# Fitting a nanobody to the strands and helices of a molybdopterin-binding protein

This site on a molybdopterin-binding protein posed a mixed chemical problem. Its strands offered backbone groups in need of hydrogen-bond partners, while nonpolar side chains lay among acidic and basic ones. A binder had to cover the greasy surface without burying polar groups unpaired.

Target sequence: MKVSARNKLAGTVKEVRLGAVMAIVKVQVGDNIVEAAITKDSAEDLGLKAGDQVTAMIKSTSVMIMK

Starting nanobody: EVQLVESGGGLVQPGGSLRLSCAASGRSVSGYWMAWYRQAPGKGRELVAGIFPDGDTEYADSVKGRFTISRDNAKNTLYLQMNSLRPEDTAVYYCVAGKVASSPDVYIMLHGLMYWGQGTLVTVSS

Backbone model:
């Protein structure tokens, strides 16, 4: 049995769009696109670009459930 | 490049305690997500505990309440306090560090900037 951390979504970067202070990173996870807003500086420091293999890690308190 | 060296593993009786250490070198890991994984013989690696740059922690259900992850950024070192050990906790324990890009609610970890230690064996046996 394997126990994994909650809200870890492995995928491939589809797009990185740099704004003035934030970056929008779109990650393909299976059939879904996860869109993350992260700081521009951290995106540049990490060197994120389309094609990169990444894991999006989302705090449980930041996940919304809709019925 | 980051190098990770685990220590503190050993043989312990059920109900005992161990404290694992993971010394990082090469660069500061204060901005990294760090974690302990374990691998029992014949099984895959599983996450045991993780700690994020902001200090938030996560635990596998099987160890919650028994294990405590912590870090000392001044010593560039990650710890795992393991209490109430069970035979099922027997495994090689690996230290992991991953560089992340972040905002308050989300981290992006680039797989090419993820580093693993060599592992330390913990055996829980009577």
């Amino acid at each position: 049995m394997k126990v994994s951390a909650r809200n870890k979504l492995a995928g491939t970067v589809k797009e990185v769009r740099l704004g003035a202070v934030m970056a929008i990173v779109k990650v393909q996870v299976g059939d879904n696109i996860v869109e993350a807003a992260i700081t521009k500086d951290s995106a540049e420091d990490l060197g994120l670009k389309a094609g990169d293999q990444v894991t999006a890690m989302i705090k449980s308190t930041s996940v919304m459930i809709m019925k | 490049e980051v190098q990770l060296v685990e220590s503190g593993g050993g043989l312990v009786q059920p109900g005992g305690s161990l404290r694992l250490s993971c010394a990082a070198s090469g660069r500061s890991v204060s901005g990294y997500w760090m974690a302990w994984y374990r691998q029992a013989p014949g099984k895959g690696r599983e996450l045991v505990a993780g700690i994020f740059p902001d200090g938030d922690t996560e635990y596998a259900d099987s160890v919650k309440g028994r294990f405590t992850i912590s870090r000392d950024n001044a010593k560039n070192t990650l710890y795992l306090q393991m209490n109430s050990l069970r035979p099922e906790d027997t495994a090689v324990y690996y230290c992991v560090a991953g560089k992340v890009a972040s905002s308050p609610d989300v981290y992006i970890m680039l797989h090419g900037l993820m580093y693993w230690g060599q592992g330390t064996l913990v055996t829980v046996s009577s």

All structures and changes in binding were computed, not measured. Numbering is sequential along each chain and follows no antibody scheme.

In the starting model, the binder's CDR3 ran along target residues Q53 to K59 and also met the helix bearing S42, D45 and L46. CDR1 and CDR2 lay near the target's K8, M57 and K59. Each mutant was made from the best design so far, and only improvements were carried forward.

## V100Y and V106M

In CDR3, V100 grazed the target's L46, and V106 rested on its A36. After V100Y and V106M, the binder showed a large predicted loss in affinity relative to the starting design. It could not be placed reliably on the target. Either larger side chain may have crowded the loop, but no contacts were available to check this.

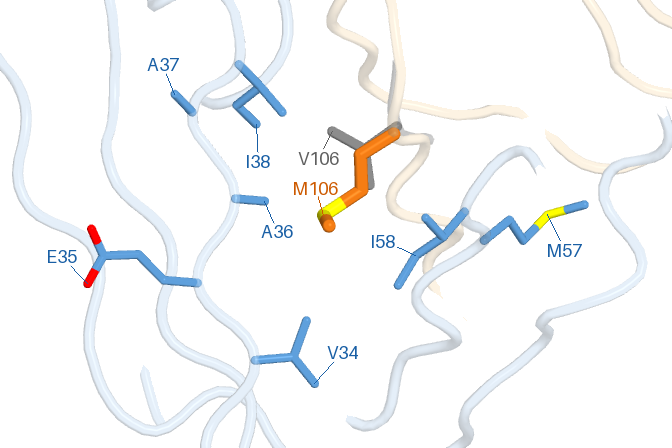
V106M near target A36 and I58, with the old side chain gray, the new one orange and target residues blue. The close-ups each come from a single predicted structure, whose polar contacts are dashed; the discussion ignores those that don't recur across predictions.

## D54E and P104Q

D54 in CDR2 formed a salt bridge with target K59, to which the backbone of P104 in CDR3 was hydrogen-bonded. Between the starting design and this mutant, neither was predicted to be the better binder. E54 lost the bridge, Q104 kept the hydrogen bond, and binder S103 eased off target I38. A bond made through the backbone plausibly had no need of proline.

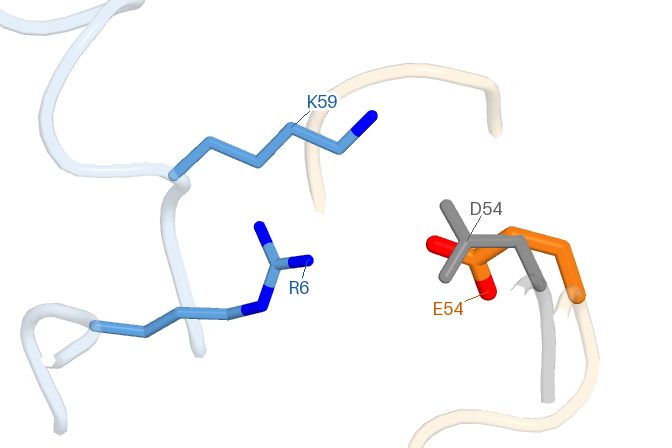
D54E beside target R6 and K59.

## D56T and A101G

D56 in CDR2 only brushed target K59, whereas A101 in CDR3 sat against S42 and L46 of the target helix. The mutant's computed affinity came out about even with the starting design's. T56 made no lasting contact, G101 merely skimmed the surface, and binder S103 stopped leaning on target I38. These small contacts seemed to contribute little.

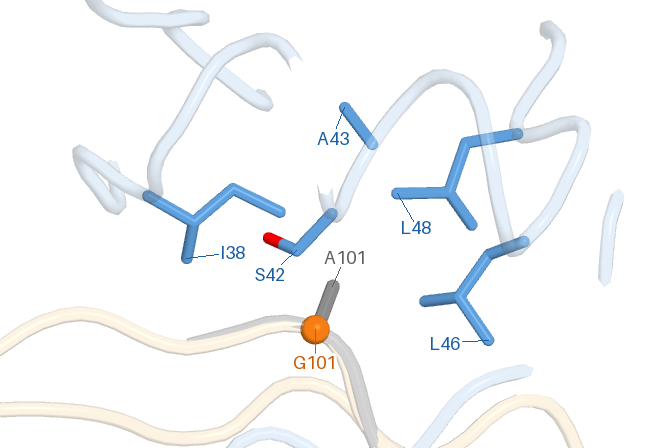
A101G facing target I38, S42 and L46.

## M109N and H111S

Both CDR3 residues paired with the target's strand backbone, M109 at T55 and H111 at Q53. M109 also covered target M57, while H111 lay over Q53 and V54 and hydrogen-bonded to V54 and T55. Where M109N and H111S were made, predicted affinity fell steeply. No dependable bound arrangement emerged. Shorter polar side chains probably left the pairing unsupported, though the blame could not be apportioned.

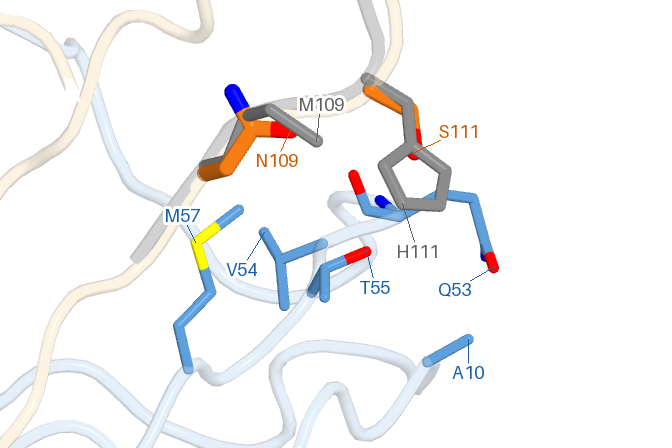
M109N and H111S along target Q53, V54, T55 and M57.

## M109F

Here M109, with its backbone bond to target T55 and its side chain on M57, changed alone. With phenylalanine swapped in, the nanobody ended up a weaker binder in the prediction. F109 kept the bond and lay against both target residues, but binder Y107 lost its side-chain contact with M57. The rigid ring may have displaced a neighbour that flexible methionine had accommodated.

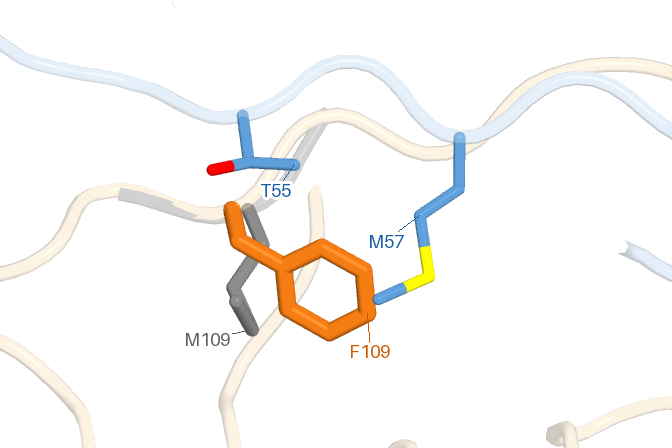
M109F against target T55 and M57.

## V100Y and D105P

In CDR3, V100 lay at the edge of target L46, and D105 paired with the backbone of target K59 while touching and hydrogen-bonding to S62. After V100Y and D105P, computed affinity was far below that of the starting design. The complex was too uncertain to interpret. Proline lacks an amide hydrogen and could have disrupted the pairing, but V100Y, now present in two severe losses, was equally suspect.

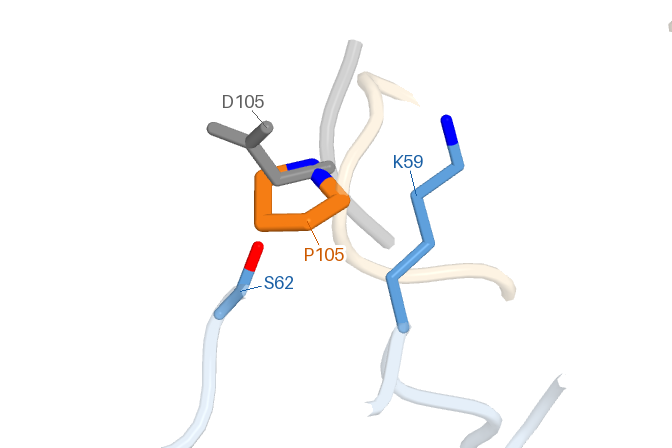
D105P beside target K59 and S62.

## M114I

M114, near the end of CDR3, had no persistent contact with the target. Of the starting design and the M114I mutant, the better predicted binder was the mutant, which became the best design so far. I114 did not engage the target either, so the contacts did not explain the gain. A β-branched side chain might have steadied the base of the loop.

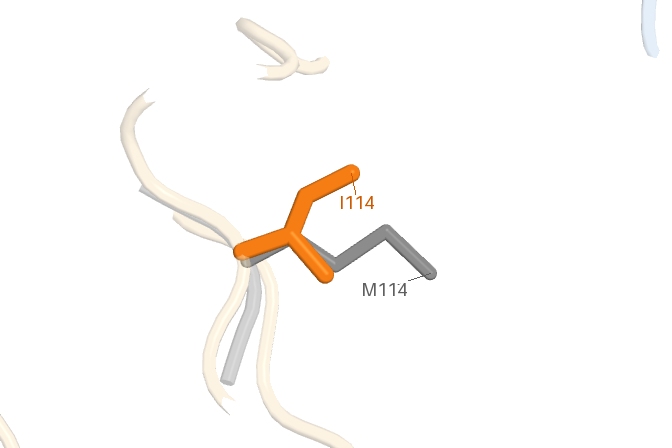
M114I, with no target residue close enough to be drawn.

## L110N and H111P

L110 in CDR3 lay against the target's L46 and D52, and H111 gripped its strand from Q53 to T55. Set against the best design so far, this mutant's predicted affinity came out far behind. It had no trustworthy placement. Asparagine would remove nonpolar cover and proline could break the backbone pairing, so either might have sufficed.

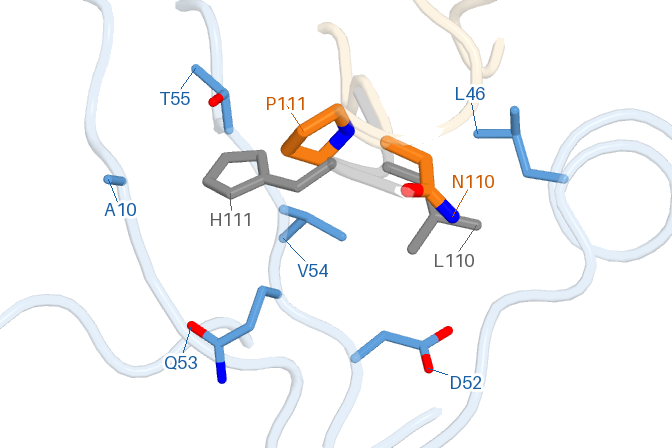
L110N and H111P near target L46, D52, Q53 and T55.

## F52Y and D54E

In the current model of CDR2, F52 leaned on target R6 and M57, and D54 formed salt bridges with R6 and K59. With F52Y and D54E made, predicted affinity was essentially preserved, and neither was kept. Y52 retained the ring contacts and added a hydrogen bond to target K8, while E54 bridged only to R6. The gain and loss may have cancelled, or both were minor.

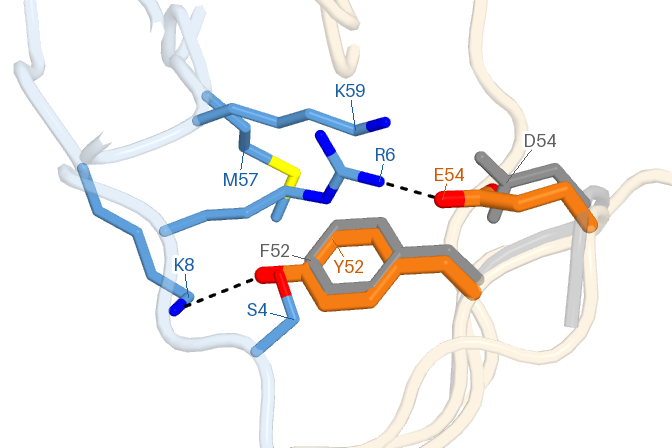
F52Y and D54E among target R6, K8, M57 and K59.

## A101M and D105Y

A101 faced target S42 and L46, and D105 was hydrogen-bonded to target K59 and S62. Swapping in methionine and tyrosine gave a binder predicted to be weaker. M101 reached further, to target I38 and L48, but Y105 only rested against S62. Binder S102 lost its backbone bonds to target T39 and S42, and S103 left target I38. The added nonpolar contact, including binder V106 on target I58, apparently did not repay the lost hydrogen bonds.

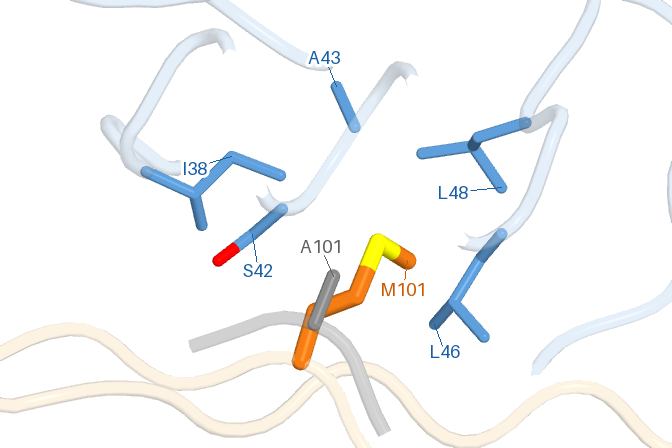
A101M among target I38, S42, L46 and L48.

## Y107D and I108T

Midway along CDR3, Y107 met target M57 through both backbone and side chain, while I108 nestled among target I38, L48, V54 and A56. After Y107D and I108T, the binder showed a large loss in modelled affinity. It also shifted position, bringing D107 to target K59 and S62 and T108 to target A36. Polar replacements probably suited this greasy patch poorly, although neither was tested alone.

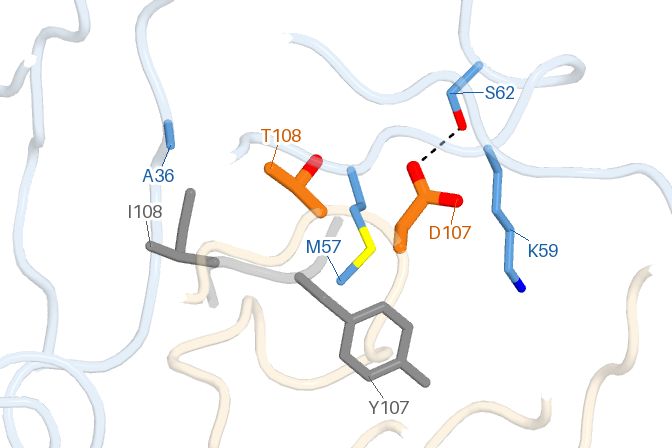
Y107D and I108T near target A36, M57, K59 and S62, with the old binder laid onto the new pose.

## H111K

H111, which touched target Q53 and V54 and hydrogen-bonded from Q53 through T55, now changed alone. Of the two designs, the one expected to bind better was the best design so far. K111 held only Q53, although binder W33 picked up contact with target K8. Flexible lysine presumably could not reproduce the bonding geometry of the imidazole ring.

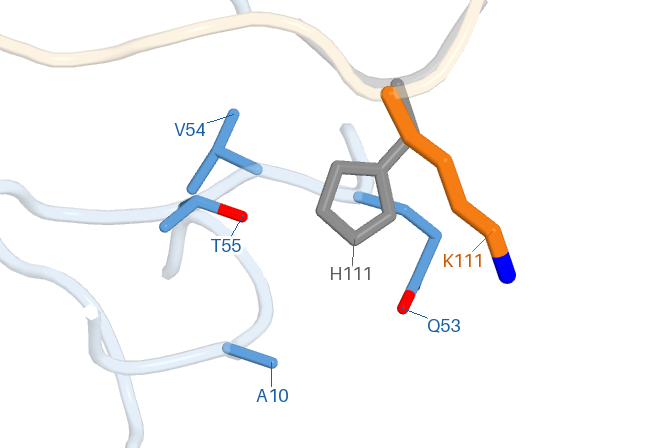
H111K beside target Q53, V54 and T55.

## M109N and H111Y

These mutations replaced the methionine covering target M57 and the histidine bonded along target Q53 to T55. The mutant's computed affinity came out far behind that of the best design so far. No convincing complex was obtained. Both serine and tyrosine at 111 had now fared badly alongside M109N, which could reflect the shared asparagine, the missing histidine or both.

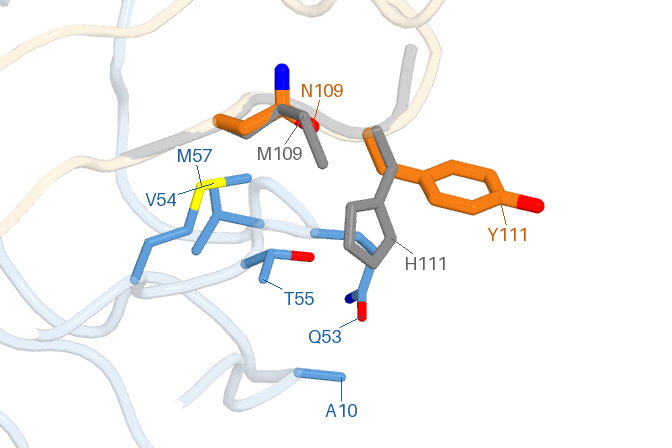
M109N and H111Y along target Q53, V54, T55 and M57.

## S102M

S102 in CDR3 used its backbone to hydrogen-bond with target T39 and S42. Where S102M was made, predicted affinity dropped. M102 lost both bonds and only brushed target I38, T39 and S42. The longer side chain probably kept the main chain from approaching closely, so even a backbone contact could depend on residue size.

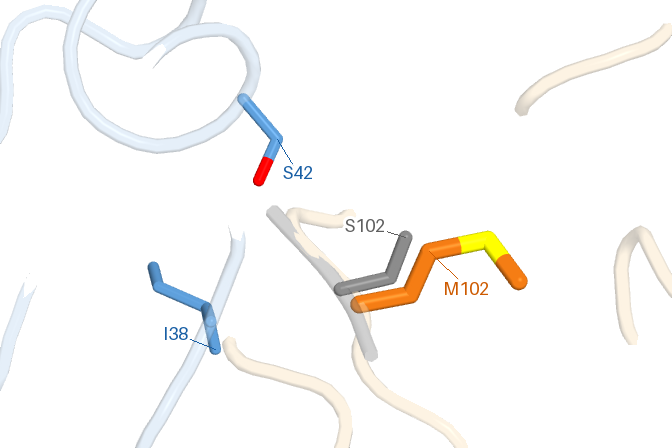
S102M near target I38 and S42.

## A101T and L110E

A101 and L110 both touched target L46, the former also meeting S42 and the latter D52. With threonine and glutamate swapped in, the nanobody ended up a weaker predicted binder. T101 added target I38, which binder I108 let go, and binder H111 lost its bond to the backbone of target T55. E110 touched target V54 but put its carboxylate near D52, making repulsion a likely, though unisolated, cause.

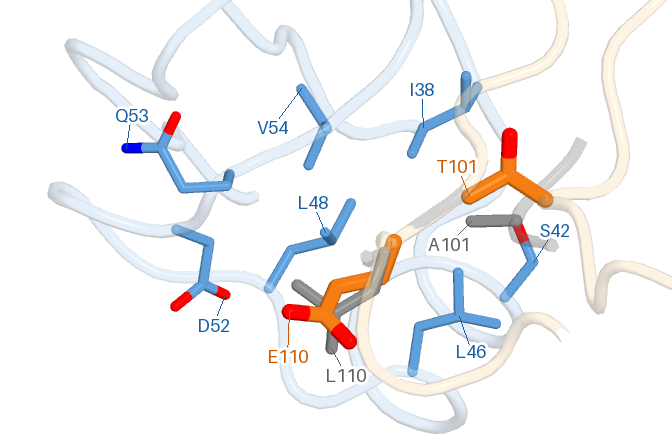
A101T and L110E around target I38, S42, L46, D52 and V54.

## W33Y

W33 in CDR1 rested on target M57. After W33Y, the binder showed near parity in computed affinity with the best design so far, and the mutation was not adopted here. Y33 still covered M57, although binder D54 lost its salt bridge to target K59. The smaller aromatic ring seemed sufficient.

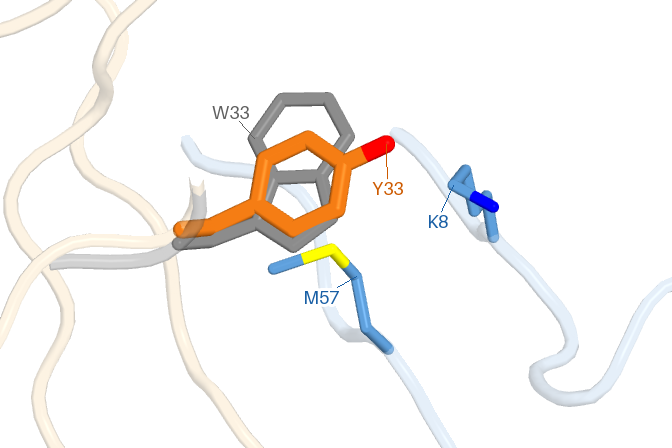
W33Y beside target K8 and M57.

## W33Y and S103G

The same mutation over target M57 was paired with one at S103 in CDR3, which touched target I38 and hydrogen-bonded to the backbone of A37. Of the two designs, the better predicted binder was by far the mutant, and both mutations joined M114I.

Y33 stayed on M57, and G103 hardly met A37 or I38. Binder I108 also left I38, but binder V106 reached target I58, and binder E58 gained contact with target A5 and a bond to the R6 backbone. Because W33Y alone had been neutral, the gain pointed to S103G, by itself or in concert with Y33. Glycine may have allowed a turn that seated the whole binder better.

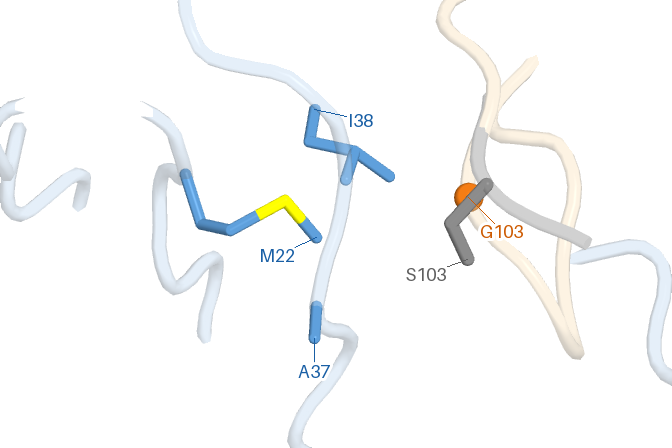
S103G near target M22, A37 and I38.

## Y107V and G112S

In CDR3, Y107 now leaned on target R6 while pairing with the M57 backbone, and G112 had no consistent target partner. The mutant's predicted affinity came out ahead, and it became the best design so far. V107 kept the pairing and laid its side chain on M57, S112 found no regular partner, and binder Y59 gained a backbone bond to target V3. Valine's preference for strands may have helped, but an indirect contribution from S112 could not be excluded.

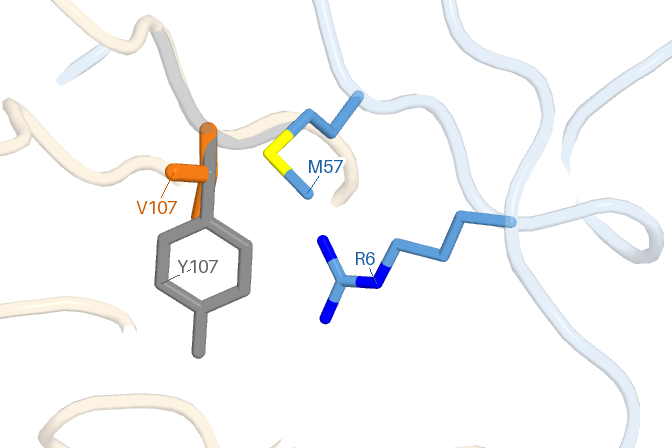
Y107V beside target R6 and M57.

## K99L

K99, early in CDR3, formed a salt bridge with D45 of the target helix and lay along L46. Where K99L was made, modelled affinity fell sharply. L99 still touched L46, but the bridge was gone, as were the contacts of binder E58 and Y59 with target V3, A5 and R6. The charge pair probably helped orient the entire nanobody.

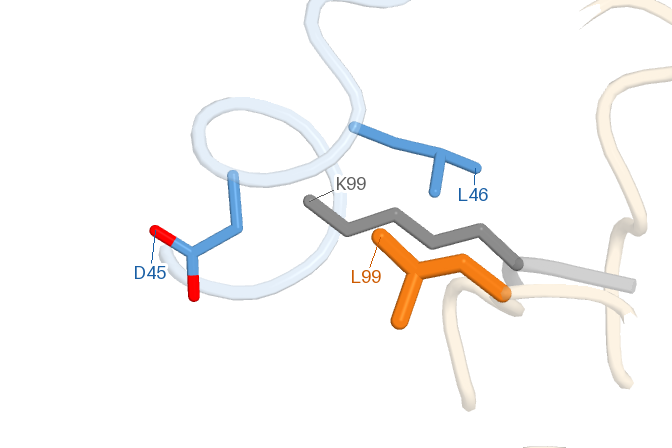
K99L facing target D45 and L46.

## The final design and what this target wants

The best design overall carried W33Y, S103G, Y107V, G112S and M114I. It was predicted to bind far better than the starting design, and its interface was modelled with confidence.

Final sequence: EVQLVESGGGLVQPGGSLRLSCAASGRSVSGYYMAWYRQAPGKGRELVAGIFPDGDTEYADSVKGRFTISRDNAKNTLYLQMNSLRPEDTAVYYCVAGKVASGPDVVIMLHSLIYWGQGTLVTVSS

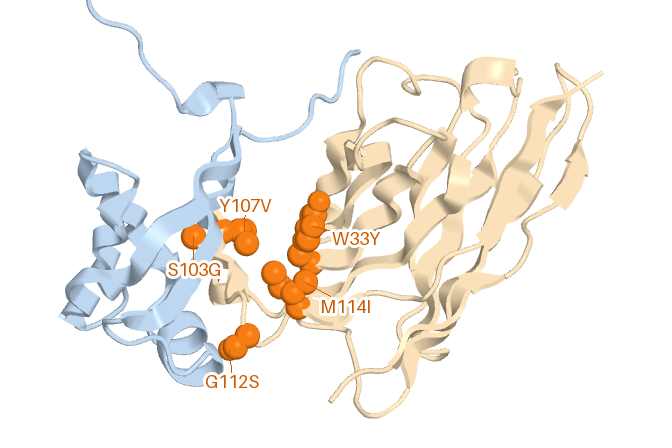
The final complex, with the target pale blue, the binder pale orange and side chains that differ from the start as orange spheres.

The predictions favored a CDR3 that paired with the target's backbone, through binder positions 105, 107, 109 and 111 opposite K59, M57, T55 and Q53. The preferred side chains were aspartate at 105 to bond with target S62, valine at 107 and flexible methionine at 109 over target M57, and histidine at 111. Between them, aliphatic I108 and L110 covered the nonpolar patch, though these two, like 105 and 107, were tested only in double mutants.

Toward the target helix, the predictions favored a positive charge at binder position 99 opposite D45, a small residue at 102 and glycine at 103. Isoleucine at 114 helped without steady target contact. Binder positions 33 and 52 accepted alternative aromatic rings over target M57, and 54, 56 and 104 tolerated the changes tried.

They disfavored removing the charge at 99, adding bulk at 102 or 109, and replacing the histidine. Paired mutations also argued against proline in the strand-pairing segment and polar residues from 107 to 110, including an acid near target D52. Extra nonpolar contact brought no predicted benefit when it came at the cost of backbone hydrogen bonds.